Interviewer: The target is an Smr domain-containing protein from Verrucomicrobiota.

Target sequence: MGQLDQRSGHSLSAATVALVRVINLELGLPTVDEARRRLLAQIQAARRDKVRLLKVIHGWGSSGQGGTLGPAIRKSLRLRLKEGTAVRIVPGERFSTDTLEGRELLRRYPSLRSDCDLNRANPGITWVELAP

Starting binder: NEEGLNEEEKEELSKEGIRELRKLKKEYKKGLDKEETIKKLAKLSVKYSKNFPVIVFIENMLDEEPPFSEEEIDKLFKIVKKIKKKQ

Predicted starting complex, target first:
Amino acid sequence: MGQLDQRSGHSLSAATVALVRVINLELGLPTVDEARRRLLAQIQAARRDKVRLLKVIHGWGSSGQGGTLGPAIRKSLRLRLKEGTAVRIVPGERFSTDTLEGRELLRRYPSLRSDCDLNRANPGITWVELAP
Amino acid sequence: NEEGLNEEEKEELSKEGIRELRKLKKEYKKGLDKEETIKKLAKLSVKYSKNFPVIVFIENMLDEEPPFSEEEIDKLFKIVKKIKKKQ
Repeated sequence: MGQLDQRSGHSLSAATVALVRVINLELGLPTVDEARRRLLAQIQAARRDKVRLLKVIHGWGSSGQGGTLGPAIRKSLRLRLKEGTAVRIVPGERFSTDTLEGRELLRRYPSLRSDCDLNRANPGITWVELAP
Repeated sequence: NEEGLNEEEKEELSKEGIRELRKLKKEYKKGLDKEETIKKLAKLSVKYSKNFPVIVFIENMLDEEPPFSEEEIDKLFKIVKKIKKKQ
């Protein structure tokens, strides 16, 4: 009766590996310019690697930079929607089983049901779904 | 068309693009109107698009005062696409 195995804890195919990547833009207490350069590079790398979903960690209001990083990064991410490299953005405040955006994200990416930020209204993160 | 450029030549073109962007930002701070600024920014970003992604030029203007509206940024992207289509 060891069938719990294959569906929950063991991926046997590289093709089924989750296409979710975490990008932490707060590391090293960067300036907005430095973080934006890192964001560009990491989006480019993610697209080359066929990653579909990014968890962007940018903080909100408590860094040594006076709290400008989070809002600035969200502006940059909205720009990617206009450019077309991002197709959907879900801010941490909306990452919930009680919002349409959150439920749709969970439907497309079921593994996010175990993410530590679900239903936490964490303003320091933003989910970004990349265009194919 | 520019594939024969070495790293030094590419770096110099990158520096030129940055200098022109800084000049445009100064003009905007001195009162260049938004519509003219948008036109110039679009042309500049396309001119240096082989050195920098277009989005880099636009991001550098996001925090300038007075701020650009969502509609103004949409107009900017439309102009960029129009210029690229003529090439």

All structures and binding effects discussed here are predicted, not measured.

The first design changes binder Glu59 to Gln and Glu70 to Lys. What happens?

Designer: Glu59 starts out salt-bridged to target Arg80, hydrogen-bonded to Ser76 and resting against Arg36 and Leu79, while binder Glu70 pairs with target Lys82. With both mutations, predicted affinity is far lower, and no reliable bound arrangement emerges. Removing two negative charges that face basic residues probably hurts, though their effects can't be separated.

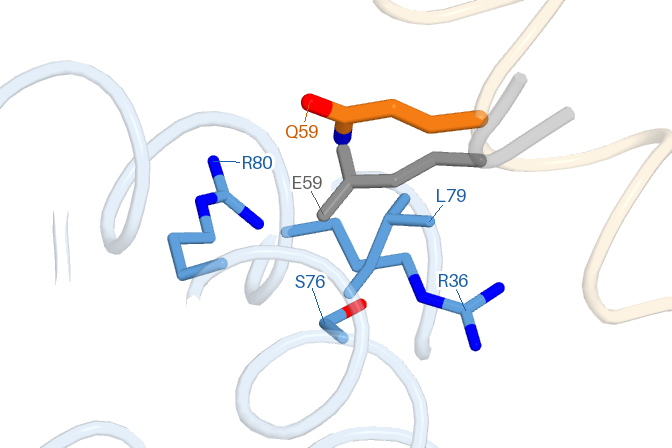
Binder Glu59 to Gln, overlaid on the earlier pose, with the old side chain gray, the new one orange, and target Arg36, Ser76, Leu79 and Arg80 blue. The close-ups each come from a single predicted structure, whose polar contacts are dashed; the text follows the consensus of the predictions, so the two can differ.

Interviewer: Back on the starting binder, what about Ser45 to Tyr, Glu70 to Asp and Ile83 to Leu?

Designer: Of these, only Glu70 has a steady partner, target Lys82. Computed binding goes up, making this the best design so far. Tyr45 hydrogen-bonds to target Arg80 and Glu83, Asp70 pairs with target Arg78, and Leu83 makes no lasting contact. Packing shifts too, bringing binder Val56 against target Arg36 and Arg37. Tyrosine's longer reach plausibly helps, but no mutation is isolated.

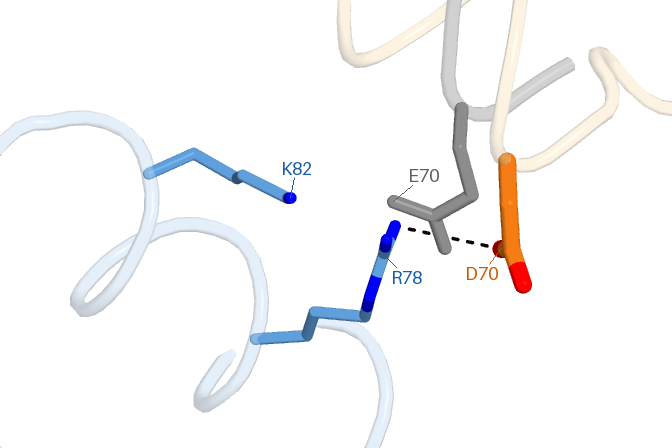
Binder Glu70 to Asp, with target Arg78 and Lys82.

Interviewer: With those carried forward, how do Phe52 to Met and Ile73 to Val fare?

Designer: Phe52 lies against target Leu40, Ala41 and Gln44, and binder Ile73 against target Leu79. Predicted binding is greatly reduced. Met52 keeps the first two contacts but misses Gln44, and Val73 touches target Lys82 instead of Leu79. Poorer hydrophobic packing at either position could be responsible.

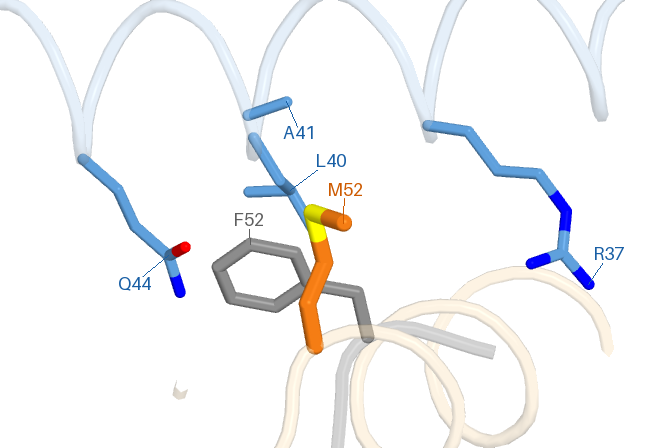
Binder Phe52 to Met, with target Arg37, Leu40, Ala41 and Gln44.

Interviewer: And Phe52 to Tyr with Ile55 to Asp?

Designer: Both original side chains touch target Leu40. Predicted affinity decreases sharply. Tyr52 retains the ring's contacts and adds a hydrogen bond to target Gln44, but Asp55 only grazes Leu40, and binder Val56 loses target Arg36. A charge beside leucine seems the likelier cost, although the tyrosine may contribute.

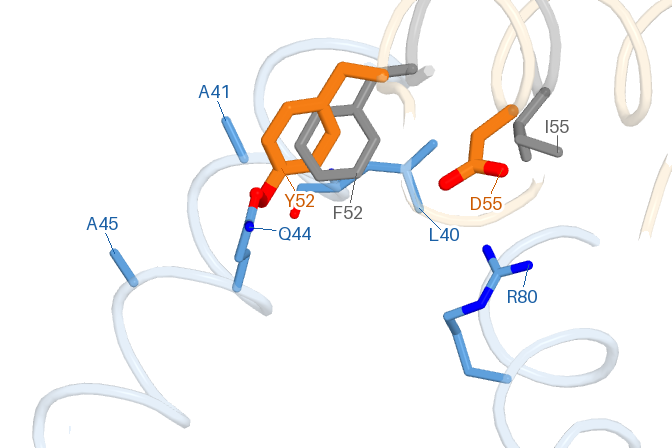
Binder Phe52 to Tyr and Ile55 to Asp, with target Leu40, Ala41, Gln44 and Arg80.

Interviewer: What comes of Ile55 to Val, Glu59 to Ala and Asp74 to Ser?

Designer: Ile55 covers target Leu40, Glu59 now bridges target Arg36 and Arg80, and Asp74 pairs with target Lys82. The design is far inferior by the score, with no dependable placement on the target. All three side chains shrink and two charges vanish, so lost salt bridges and thinner packing may combine.

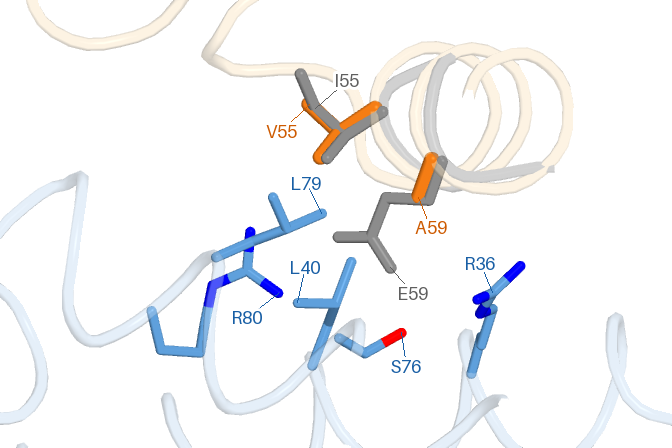
Binder Glu59 to Ala and Ile55 to Val, overlaid on the earlier pose, with target Arg36, Leu40, Ser76, Leu79 and Arg80.

Interviewer: Suppose the mutations are Glu59 to Lys, Phe77 to His and Lys81 to Arg?

Designer: Glu59 sits between those arginines, Phe77 rests on target Leu79, Lys82 and Glu83, and binder Lys81 hydrogen-bonds to the backbone of target Lys82. Computed binding goes down steeply, leaving the new contacts uncertain. Lysine between arginines would be expected to repel them, and histidine offers a less hydrophobic ring.

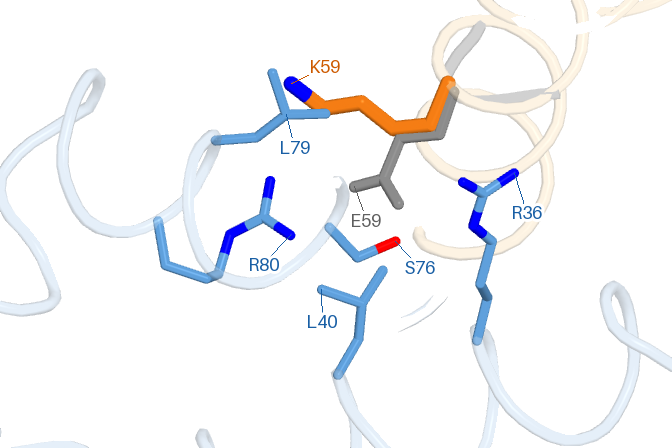
Binder Glu59 to Lys, overlaid on the earlier pose, with target Arg36, Ser76, Leu79 and Arg80.

Interviewer: What does Val56 to Gln do alone?

Designer: Valine nestles against target Asp33, Arg36 and Arg37. Predicted affinity is much lower. Glutamine still touches both arginines, but binder Asn60 loses its hydrogen bond to target Asp33, and binder Glu59 and Asp63 lose, respectively, packing and a salt bridge with target Arg36. The longer, polar side chain apparently unsettles its neighbours.

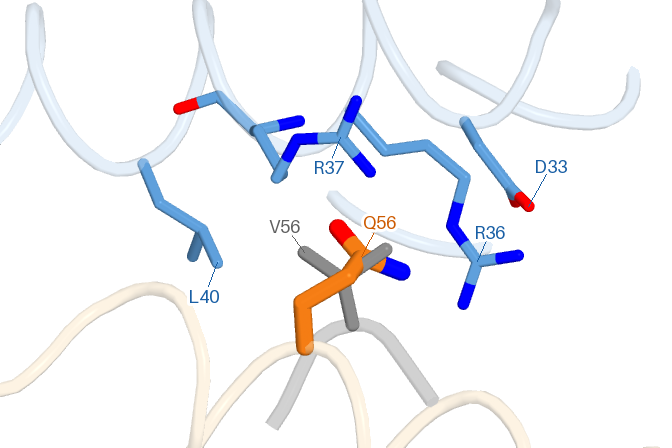
Binder Val56 to Gln, with target Asp33, Arg36, Arg37 and Leu40.

Interviewer: And Val56 to Pro?

Designer: It replaces the same snug valine, and predicted binding is strongly reduced. Proline touches target Arg37 and Leu40, leaving Asp33 and Arg36. Lacking a backbone amide hydrogen, it may also distort the binder's third helix.

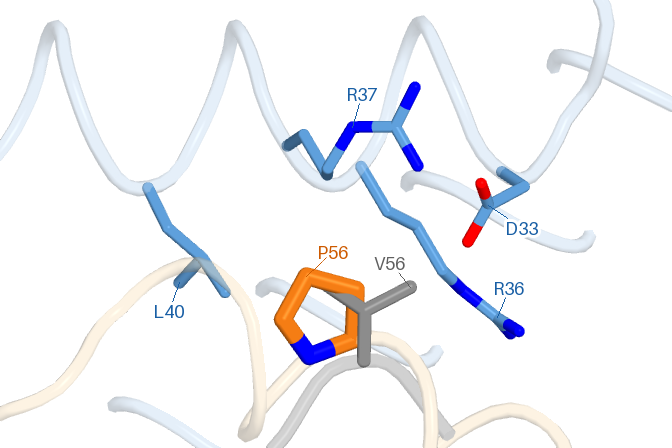
Binder Val56 to Pro, with target Asp33, Arg36, Arg37 and Leu40.

Interviewer: How about Tyr45 to Trp, in the second helix?

Designer: Tyrosine hydrogen-bonds to target Arg80 and Glu83. Predicted affinity decreases greatly, and the binder has no convincing docked position. A hydroxyl can both donate and accept hydrogen bonds, whereas the bulkier indole only donates, which may explain the difference.

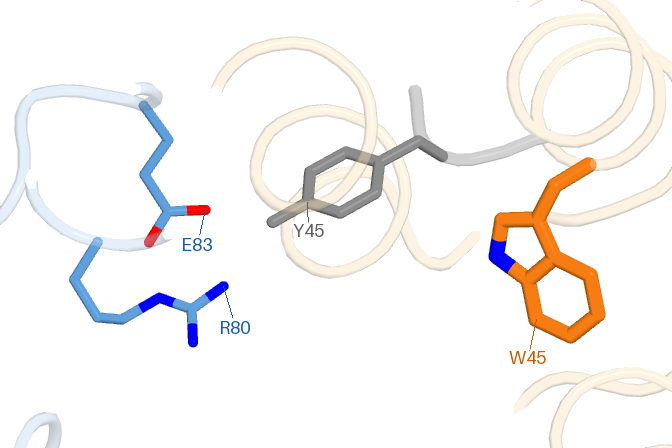
Binder Tyr45 to Trp, overlaid on the earlier pose, with target Arg80 and Glu83.

Interviewer: What follows from Phe52 to Leu, Val56 to Arg and Phe68 to Tyr?

Designer: Phe52 and Val56 lie along the target stretch from Asp33 to Gln44, while Phe68, in a binder loop, brushes target Lys75. This design is inferior by the score. Arg56 pairs with target Asp33 but approaches the positive Arg37, perhaps offsetting that gain. Leu52 misses target Ala41, binder Ile55 loses target Leu40, and Tyr68 stays peripheral.

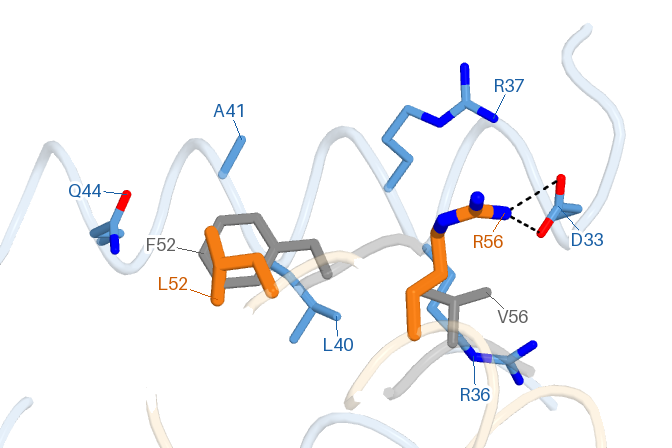
Binder Val56 to Arg and Phe52 to Leu, with target Asp33, Arg36, Arg37, Leu40, Ala41 and Gln44.

Interviewer: And Phe52 to Met alongside Asn60 to Glu and Asp63 to Tyr?

Designer: Phe52 covers the patch around target Leu40, Asn60 hydrogen-bonds to target Asp33 and Arg36, and Asp63 pairs with target Arg36 and Lys75. Predicted binding is essentially unchanged, so these aren't kept. Met52 holds the whole patch and adds target Arg37. Glu60 pairs with target Arg36 but nears the negative Asp33, while Tyr63 leans on target Lys75 and Leu79. Gains and losses may cancel, and methionine seems tolerable in this company.

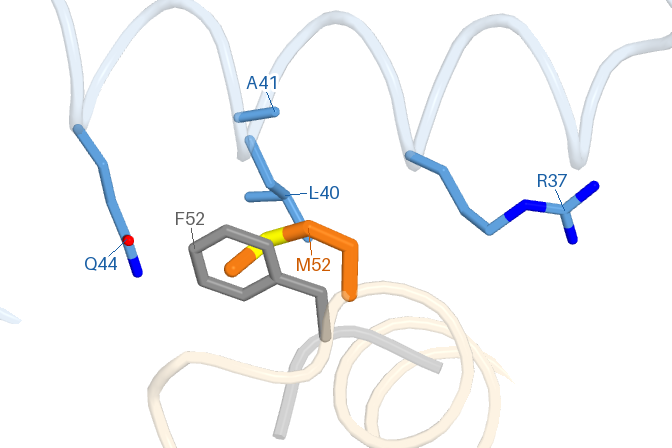
Binder Phe52 to Met, with target Arg37, Leu40, Ala41 and Gln44.

Interviewer: What about Asn6 to Ser and Met61 to Phe?

Designer: Neither Asn6, in a loop, nor Met61, in the third helix, steadily touches the target. Predicted affinity is higher, and this becomes the best design so far. The replacements make no steady contact either, so the contacts don't explain the gain.

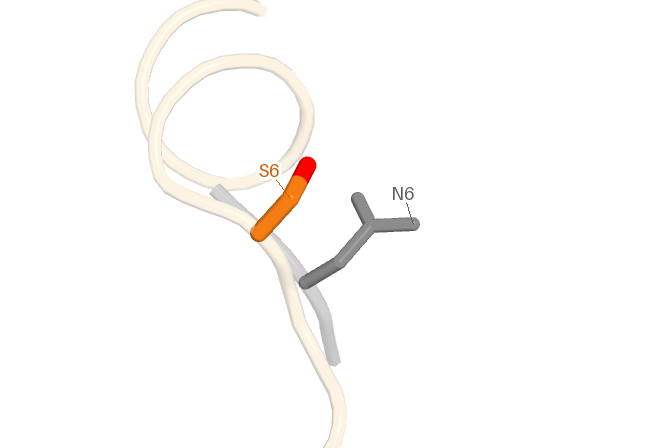
Binder Asn6 to Ser, with no target residue near enough to draw.

Interviewer: From that design, what do Val56 to Ile and Glu59 to Arg give?

Designer: Val56 still meets target Asp33, Arg36 and Arg37, and Glu59 bridges target Arg36 and Arg80. Computed binding goes far down, with no trustworthy model of the complex. An arginine facing two others probably causes repulsion, and isoleucine's own effect is unknown.

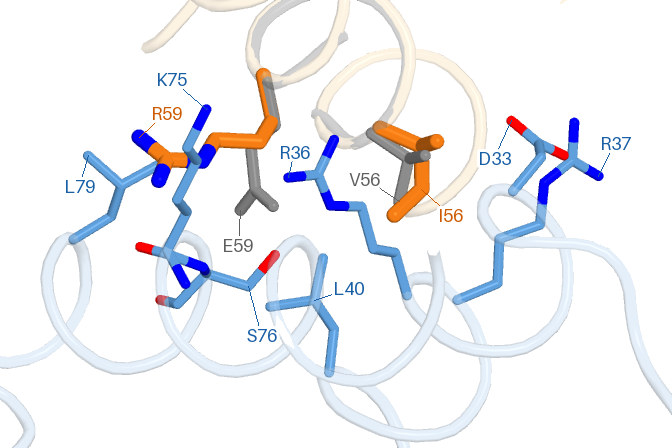
Binder Glu59 to Arg and Val56 to Ile, overlaid on the earlier pose, with target Asp33, Arg36, Arg37, Ser76 and Leu79.

Interviewer: And Glu59 to Asp with Asp70 to Tyr?

Designer: Glu59 has both salt bridges, while Asp70 now only skims target Lys82. Predicted binding is heavily reduced. Asp59 keeps the bridge to target Arg80 but not Arg36, and Tyr70 rests on target Arg78. Binder Tyr45 loses its bond to target Arg80, and nearby packing rearranges. Aspartate may be too short, though the other mutation clouds that reading.

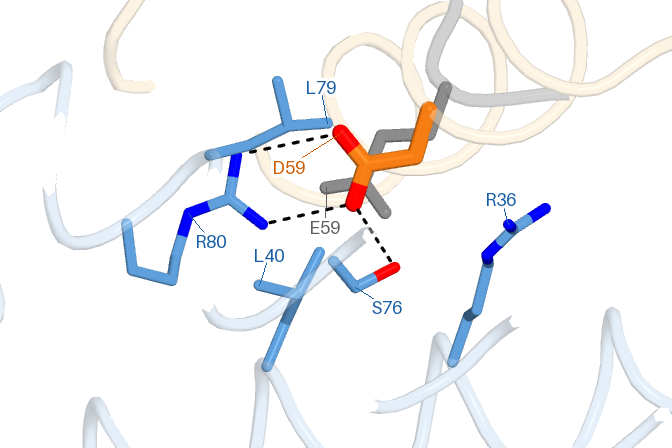
Binder Glu59 to Asp, with target Arg36, Ser76, Leu79 and Arg80.

Interviewer: How do Val56 to Pro, Asn60 to Val and Asp74 to Lys fare?

Designer: Val56 and Asn60 both engage target Asp33 and Arg36, and Asp74 pairs with target Lys82. Predicted affinity is far lower, and no clear binding mode appears. Proline already hurts alone, and losing asparagine's hydrogen bonds and setting lysine against lysine probably add to that.

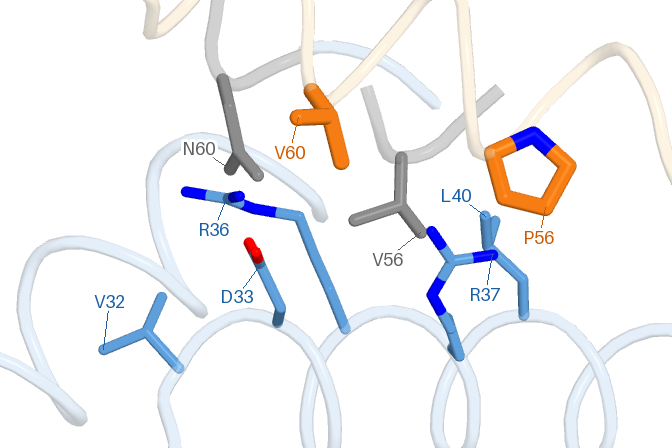
Binder Val56 to Pro and Asn60 to Val, with target Asp33, Arg36, Arg37 and Leu40.

Interviewer: What does Lys50 to Leu do?

Designer: Lys50 sits in a binder loop without a steady target partner. Predicted binding is improved, and the mutation is kept. Leucine only brushes target Gln44, but binder Phe52 gains packing against target Arg37, and binder Tyr45 and Lys81 against target Glu83. The benefit may be indirect, through better seating of the binder.

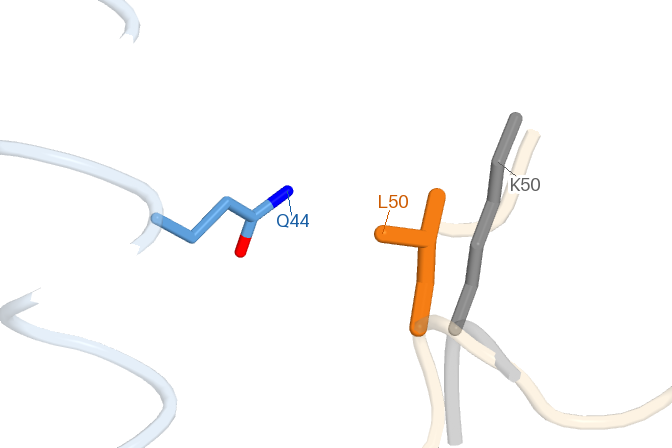
Binder Lys50 to Leu, with target Gln44.

Interviewer: Which design is best overall?

Designer: That one, which is far superior to the start by the score and has a confidently predicted interface. It carries Asn6 to Ser, Ser45 to Tyr, Lys50 to Leu, Met61 to Phe, Glu70 to Asp and Ile83 to Leu.

Final binder: NEEGLSEEEKEELSKEGIRELRKLKKEYKKGLDKEETIKKLAKLYVKYSLNFPVIVFIENFLDEEPPFSDEEIDKLFKIVKKLKKKQ

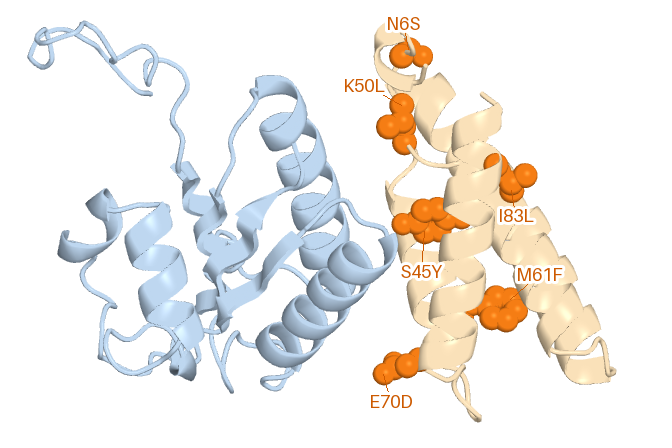
The final complex, with the target pale blue, the binder pale orange and side chains that differ from the start as orange spheres.

Interviewer: So what does this target want from a binder?

Designer: The predictions favor acids facing its basic residues: Glu59 between target Arg36 and Arg80, Asp74 at target Lys82, and, apparently less strictly, Asp63 at target Lys75. Every design replacing Glu59 fares far worse, though each includes other mutations. They also favor side chains that both donate and accept hydrogen bonds, with Tyr45 at target Arg80 and Glu83, and Asn60 at target Asp33 and Arg36.

For packing, they favor compact Val56 against target Arg36 and Arg37, hydrophobic Phe52 and Ile55 over target Leu40, and Ile73 and Phe77 along target Lys82, with leucine preferred to lysine at binder position 50. Single mutations argue against tryptophan at binder position 45 and glutamine or proline at 56. Combined mutations suggest avoiding an acid at 55 and any loss or reversal of charge at 59 or 74.